# Reading a minibinder interface on aspartate/glutamate leucyltransferase

The binder covers a surface of Agarivorans aspartate/glutamate leucyltransferase made of an exposed strand edge, a hydrophobic patch and a polar rim of loops and helices. All structures and outcomes here are predicted by a model, and none has been measured.

Target sequence: MQLPIGLSQISPCPYLPEQKEQLCFTLCNSQQKTDYYPQLLALGFRRSGNELYRPACEHCHACQSLRVDTQGFSASRSQKRILNKNKLVTMQWEEELNQVDYRLFERYIAARHQDGSMYPASEESFFQFLSCDWSNTQYLKLFLNDQLIAVCVTDVQENAYSAVYTFFEPNLAQLSLGNLAVLMQISAAQQNNKSWLYLGYQVDNCKKMNYKRNYLPHQRFINGKWQ

Starting binder sequence: MIDKLIALLANILLQFAGESPNAKKLYEWIKKKYPEPAKQFFIITPNLTLKTVKAYIKQMLDSYVEFKEIKEKAKDFLQ

Backbone model:
């Protein structure tokens, strides 16, 4: 497989202050992205918006793509507690985002990400960024008492899901909705016979990026191998 | 991410500025409008064609609301 790429200039790492970042972007058209996405995902690439990229840092290897073994998954004591607390939460797959989803996203961004690039939220950016013309992108939506409480933007592969972005009701912090969303995605993968749930990059020394290791068993992409 | 994509776009356009006046024109406009991202460089695969990069750039510009103005300025290049 030979694909055109762009390699970014080296710049300060956003996750590890003493490290440098360099990113590799594919320069593929949409059909090429559709055709190669399963292979690229397994090679540590990730989708952000319409782009497929991966870390290409020369001397830092801290960004490790992580996938949960969904069929072998065993919830920890604390994860079981989260599931028990949320017994009444239901989930359903939907093929499209709507205005109710946007209103939740607006609350989520305002409450948790005022310093991020998505603040302030806009309808046009929301629908454009969280959709993808070349991926089978579906939305796992979580409900409590018929109220939408979370949306998991999920790329669907033959044997895997990839968790692209998740947003949830900030006013229900006591329900641990971020962890619940991952647990529900694992359950959905089990129900649909998906072997893997890709969670993006684990960075052990970055507090914001080190929680993914808590879902066991999992594999990390290290030195060209899932181990 | 948006700044890196602007940098990538500028670098692709610069690579083709010698053979495409519309690539050069768009590059110069981007450099004026987005001077900090346009200063960043990318190392680009050396055997790309103008047809290939136009297809990629069109899809990138269509994918992000932040690029609405760039998309308008890019119409002649994307012809």
């Amino acid at each position: 497989m030979q694909l055109p790429i762009g390699l970014s200039q080296i710049s300060p790492c956003p996750y590890l202050p003493e490290q440098k970042e360099q990113l590799c972007f594919t320069l593929c058209n949409s059909q090429q992205k559709t055709d190669y996405y399963p292979q690229l995902l397994a090679l540590g690439f990730r989708r952000s918006g319409n782009e497929l990229y991966r870390p290409a840092c020369e001397h830092c290897h801290a960004c490790q793509s992580l996938r949960v073994d969904t069929q072998g998954f065993s919830a920890s004591r604390s994860q079981k507690r989260i599931l028990n607390k949320n017994k009444l939460v239901t989930m359903q797959w939907e093929e499209e985002l709507n205005q109710v989803d946007y209103r939740l996203f607006e609350r989520y961004i305002a409450a948790r990400h005022q310093d991020g690039s998505m603040y302030p939220a806009s309808e046009e950016s929301f629908f454009q960024f969280l959709s993808c013309d070349w991926s089978n992108t579906q939305y796992l939506k979580l409900f409590l008492n018929d109220q939408l409480i979370a949306v998991c933007v999920t790329d669907v592969q033959e044997n895997a899901y990839s968790a692209v972005y998740t947003f949830f009701e900030p006013n229900l912090a006591q329900l641990s909705l971020g962890n619940l969303a991952v647990l529900m995605q694992i359950s959905a993968a089990q129900q649909n016979n998906k072997s893997w749930l890709y969670l993006g990059y684990q960075v052990d020394n970055c507090k914001k990026m080190n929680y993914k290791r808590n879902y066991l068993p999992h594999q990390r992409f290290i030195n060209g191998k899932w181990q | 991410m948006i700044d890196k994509l602007i940098a990538l776009l500028a670098n692709i356009l610069l690579q083709f500025a010698g053979e495409s006046p519309n690539a050069k024109k768009l590059y110069e406009w981007i450099k004026k409008k987005y001077p900090e991202p346009a200063k960043q460089f990318f190392i680009i695969t050396p055997n790309l064609t103008l047809k290939t990069v136009k297809a990629y750039i069109k899809q990138m510009l269509d994918s992000y609301v932040e690029f609405k103005e760039i998309k308008e300025k890019a119409k002649d290049f994307l012809q």

Each step mutates the current lead, initially this 79-residue minibinder, and is compared with it.

## 1. Q40N/Y56M/V65N

Binder Q40 rests on target Q9, Y56 packs against target L27 and hydrogen-bonds to E51, and V65 lies on target E124 and S125. What follows when all three change?

The modelled interface deteriorates. No reliable placement emerges for the binder. Methionine cannot reproduce tyrosine's hydroxyl bond, which may contribute, but this step cannot separate the mutations.

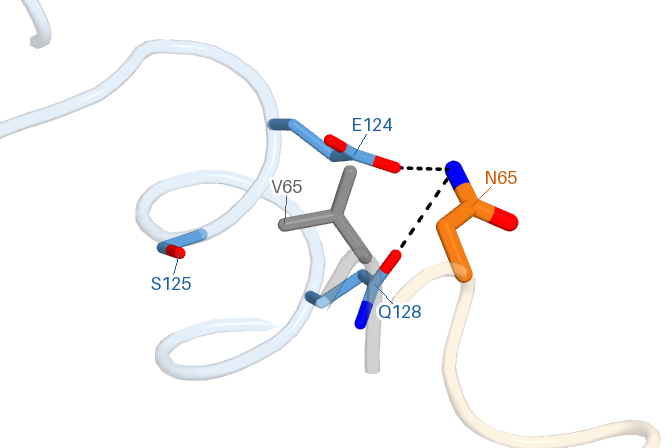
V65N beside target E124, S125 and Q128, with the old side chain gray, the new one orange and target residues blue. Here and below, any dashes link polar atoms that lie close in one sampled model; the discussion ignores those that don't recur across predictions.

## 2. L5I/I44A/V65L

On the binder's first helix, L5 contacts target F25 and E51. Strand residue I44 grazes target I5, G6 and L27, while loop residue V65 meets target E124 and S125. Are other nonpolar shapes tolerated?

Together they make the modelled interface deteriorate, leaving the binder's position uncertain. Shape may matter as well as hydrophobicity at one or more of these sites.

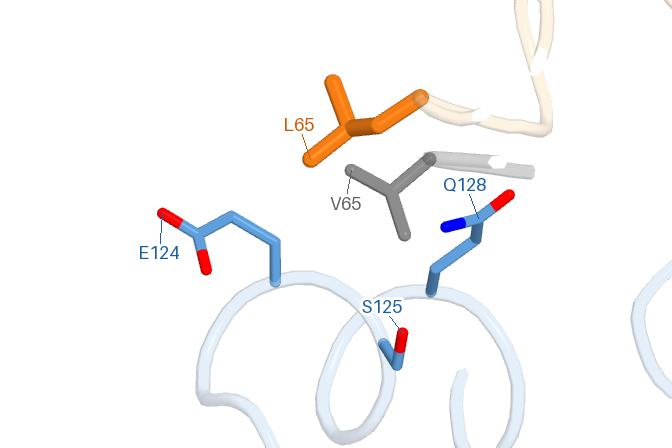
V65L with target E124, S125 and Q128.

## 3. F41K

Binder loop residue F41 lies against target Q9 and hydrogen-bonds to it through the backbone. What does lysine do here?

The modelled interface improves, and F41K enters the current lead. The backbone bonds survive while the packing goes. Contacts do not explain the gain, though lysine may suit a solvent-facing position better than phenylalanine.

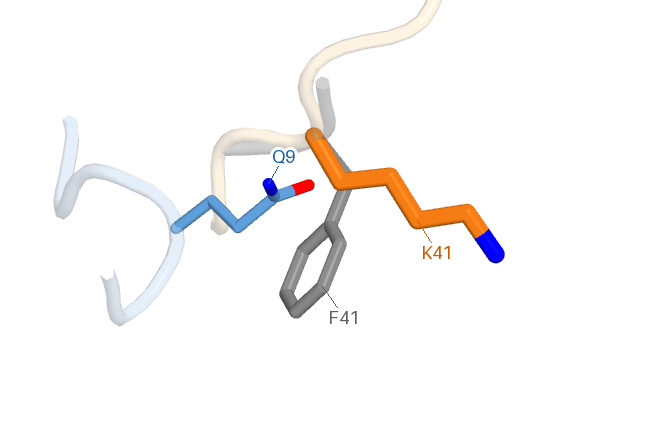
F41K next to target Q9.

## 4. Q40N

In the current lead, binder loop residue Q40 only brushes target Q9. Does shortening it by one carbon matter?

The modelled interface is essentially unchanged, so the mutation is not kept. Asparagine packs against target Q9, but binder E66 loses a hydrogen bond to target S125. These differences may offset each other.

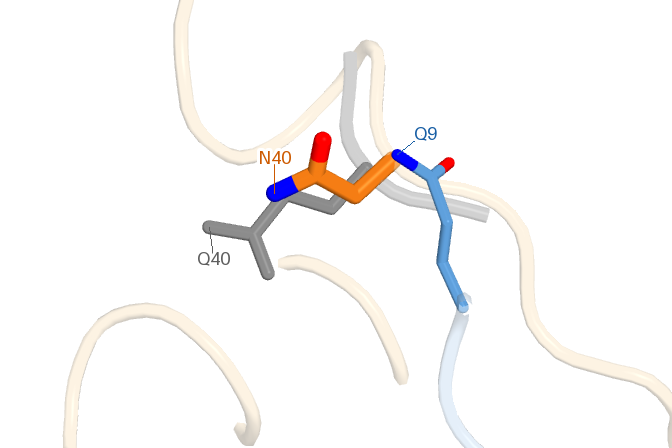
Q40N next to target Q9.

## 5. I44M

Binder strand residue I44 makes glancing contact with target I5, G6 and L27. How does the longer, unbranched methionine fare?

The modelled interface holds about level, and isoleucine stays. Methionine settles against target L27, but that contact apparently adds little where other binder residues already cover it.

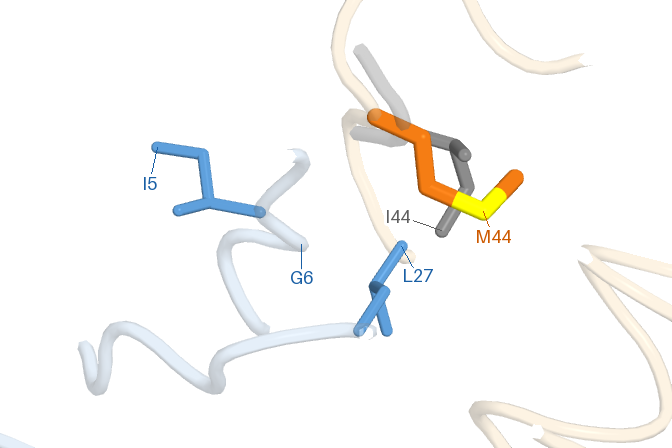
I44M among target I5, G6 and L27.

## 6. F42I/L48I/V65P

The binder's strand residue F42 spans target G6, L7, S8 and F25. In its loops, L48 meets target P4, and V65 bonds through its backbone to target Q128. What comes of two isoleucines and a proline?

The modelled interface deteriorates sharply, with no dependable pose. Isoleucine may not cover the same surface as a broad ring, and proline constrains the backbone, but their shares of the loss are unknown.

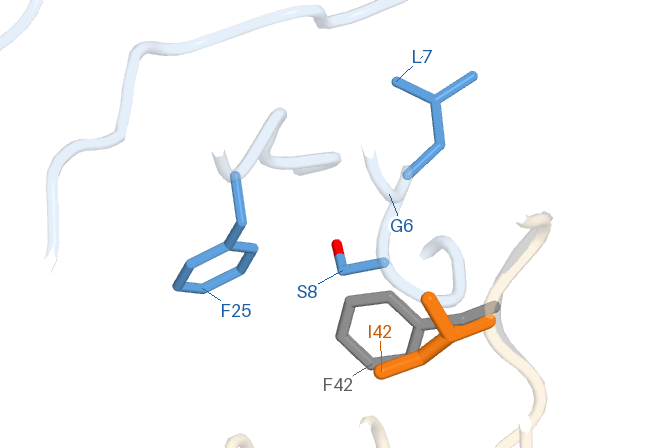
F42I against target G6, L7, S8 and F25.

## 7. L48W/Y56W/V65S

Binder L48 touches target P4, Y56 bridges target L27 and E51, and V65 covers target E124 and S125. What if the first two grow and the third shrinks?

A large deterioration of the modelled interface follows, and the binder cannot be placed confidently. The tryptophans could crowd their sites, while serine offers less nonpolar surface than valine.

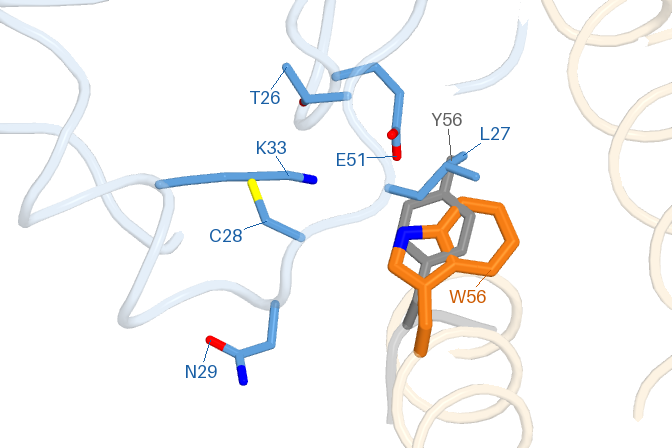
Y56W near target L27, N29, K33 and E51.

## 8. L8D/I43K/V65L

Binder helix residue L8 leans on target L27, strand residue I43 pairs with and packs against target L7, and V65 sits on target E124 and S125. How are two charges and a leucine received?

Here the modelled interface deteriorates severely. The new contacts cannot be read reliably. Aspartate beside a hydrophobic patch is a plausible liability, because burying a charge is costly, though the other mutations may contribute.

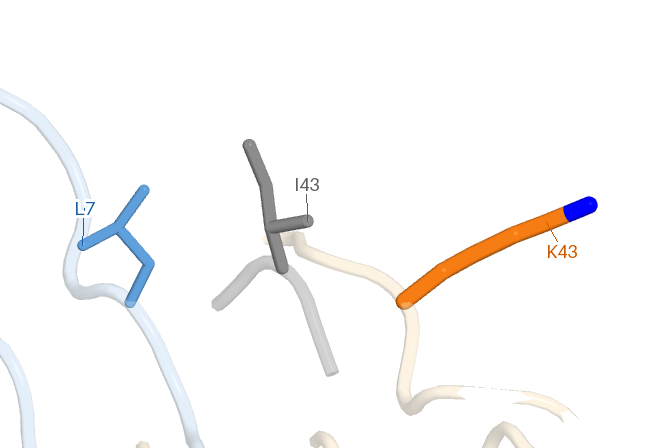
I43K beside target L7, with the variant laid onto the earlier design's pose.

## 9. Y56E

From the binder's fourth helix, Y56 lies against target L27 and hydrogen-bonds to target E51. Can glutamate take its place?

This mutation alone makes the modelled interface deteriorate greatly. No trustworthy pose remains. Glutamate removes the ring and brings negative charge toward target E51, so lost packing and repulsion are both likely causes.

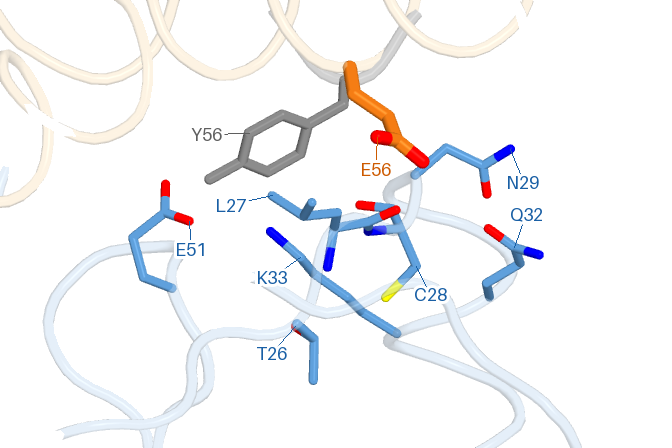
Y56E near target L27, Q32, K33 and E51.

## 10. Q59D

On the same binder helix, Q59 hydrogen-bonds to target K33 in the current lead. What does a shorter, acidic side chain bring?

The modelled interface improves, and Q59D is carried forward. Aspartate bonds to both the backbone and side chain of target S30. This anchoring, perhaps helped by the nearby positive K33, seems to outweigh losing binder M1's contact with target Y53 and binder E66's bond to target S125.

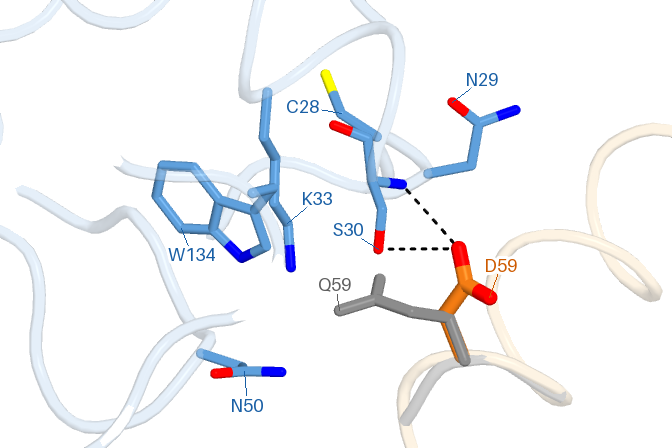
Q59D among target N29, S30, K33 and N50.

## 11. T45D/A55E/M60S

Binder loop residue T45 packs against target P4 and bonds to the target I5 backbone through both backbone and side chain. On the binder's fourth helix, A55 skims target N29 and M60 skims target E51. How does a more polar set fare?

The modelled interface improves, so all three join the current lead. D45 keeps the packing and backbone pairing but loses the side-chain bond, E55 hydrogen-bonds to target N29, and S60 grazes target N50 and E51. Binder E66 regains target S125, while binder K4 leaves target F25. The added bonds may explain the gain, but no mutation is isolated.

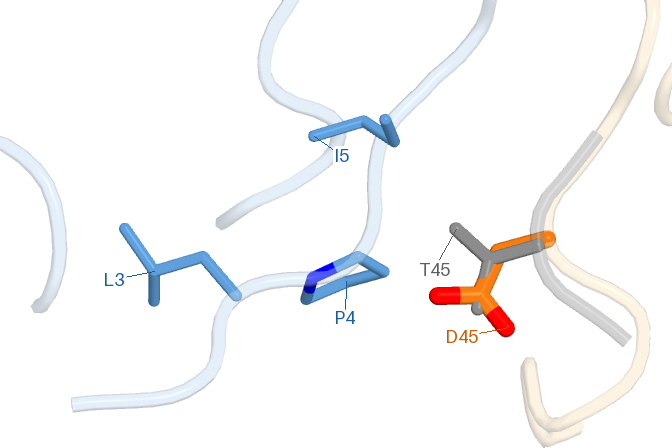
T45D beside target L3, P4 and I5.

## 12. V65N

Binder V65 rests on target E124 and S125, with its backbone bonded to target Q128. Does asparagine suit these polar neighbours?

The modelled interface deteriorates. Asparagine adds a hydrogen bond to target E124 and keeps the Q128 bond, but packing on S125 disappears, as does binder Y64's packing on target N50. Valine's compact fit appears more valuable than the extra bond.

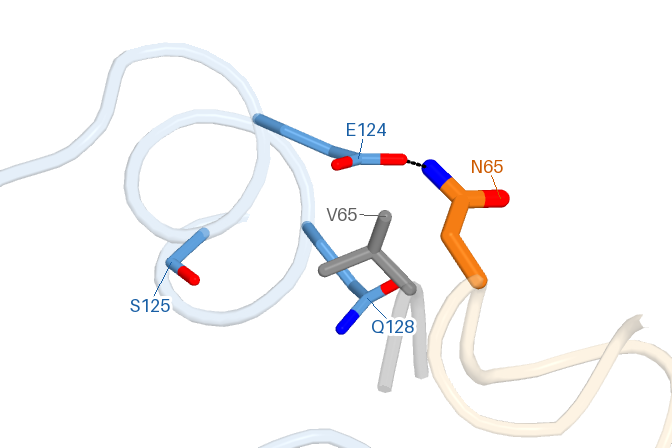
V65N with target E124, S125 and Q128.

## 13. I43Y/T52Q/V53A

Binder I43 now holds target L7 only through backbone pairing. On the binder's fourth helix, T52 brushes target P4 and L27, and V53 has no consistent target contact. What results from changing all three?

The modelled interface improves, and this variant becomes the current lead. Y43 keeps the pairing and packs against target L7, Q52 grazes target P4, and A53 remains uninvolved. Binder L48 also reaches target L27. Fuller packing is a likely reason, with credit belonging to the set.

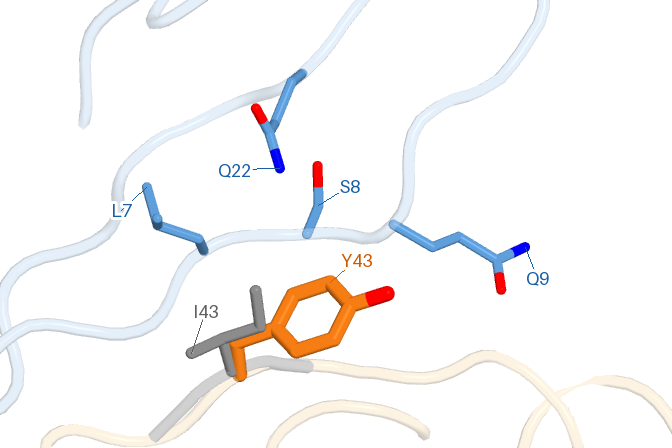
I43Y alongside target L7, S8, Q9 and Q22.

## 14. L8V/Y56F/V65P

Binder L8 covers target F25 and L27, Y56 contacts target L27 and bonds to E51, and V65 lies on target E124 and S125 while bonding to Q128. What do valine, phenylalanine and proline make of these sites?

The modelled interface deteriorates steeply. V8 scarcely reaches target L27, F56 keeps target L27 but loses E51, and P65 touches target E124 and Q128 without the backbone bond. Binder L5, I12 and D62 also lose contacts. Thinner packing and missing hydrogen bonds probably compound each other.

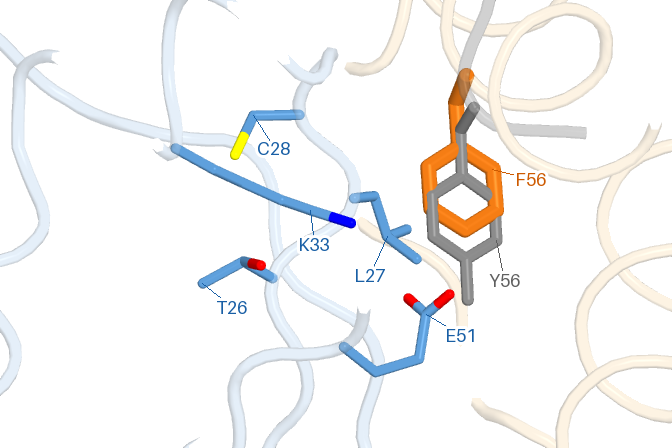
Y56F near target T26, L27, K33 and E51.

## 15. K4T/L8I/L48V

On the binder's first helix, K4 forms a salt bridge with target E21 and touches L23, while L8 covers target F25 and L27. Binder L48 spans target P4 and L27. Can beta-branched residues serve instead?

With these, the modelled interface deteriorates. T4 trades its contacts for target F25, I8 keeps only F25, and V48 hardly reaches target P4. Binder L5, I12 and D45 lose packing too. The missing salt bridge and reduced reach plausibly both contribute.

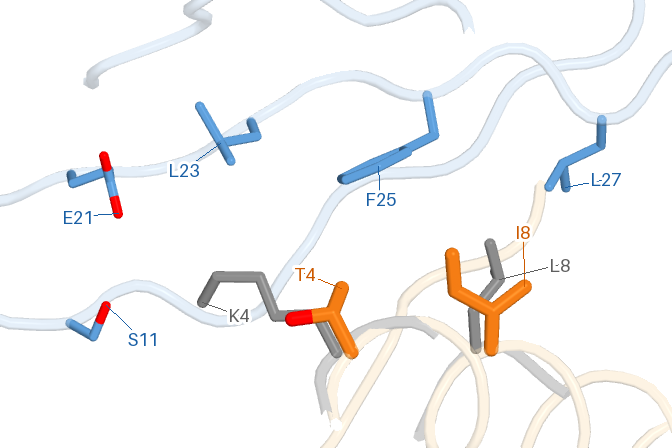
K4T/L8I facing target E21, L23, F25 and L27.

## What the target wants

The best design comes from step 13 and carries F41K/I43Y/T45D/T52Q/V53A/A55E/Q59D/M60S. Its modelled interface is confident and greatly improved over the start.

Final binder sequence: MIDKLIALLANILLQFAGESPNAKKLYEWIKKKYPEPAKQKFYIDPNLTLKQAKEYIKDSLDSYVEFKEIKEKAKDFLQ

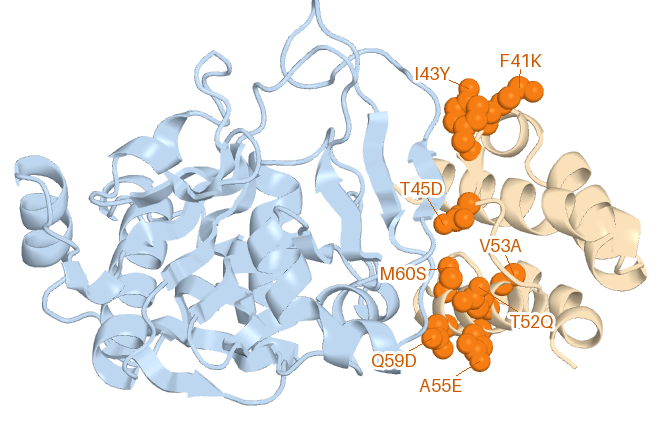
The final complex, with the target pale blue, the binder pale orange and side chains that differ from the start as orange spheres.

Along the strand edge, the predictions favor backbone pairing from binder positions 41, 43 and 45 to target Q9, L7 and I5. Lysine suits position 41, and the best design has aromatic rings at 42 and 43. Over target F25 and L27 it retains leucines at binder positions 5, 8 and 48, flanked by K4's salt bridge to target E21, although these residues are only changed in combinations.

At the polar rim, the predictions favor binder Y56, which combines packing with a bond to target E51, along with D59 bonding to target S30 and a compact V65. Single mutations support all three choices. Binder E55, facing target N29, is supported only as part of a group.

The predictions argue against glutamate at binder position 56, asparagine at 65, and combinations that shorten or charge the leucines on the hydrophobic patch. Acidic side chains look best placed beside target hydrogen-bond donors, where they displace no important packing.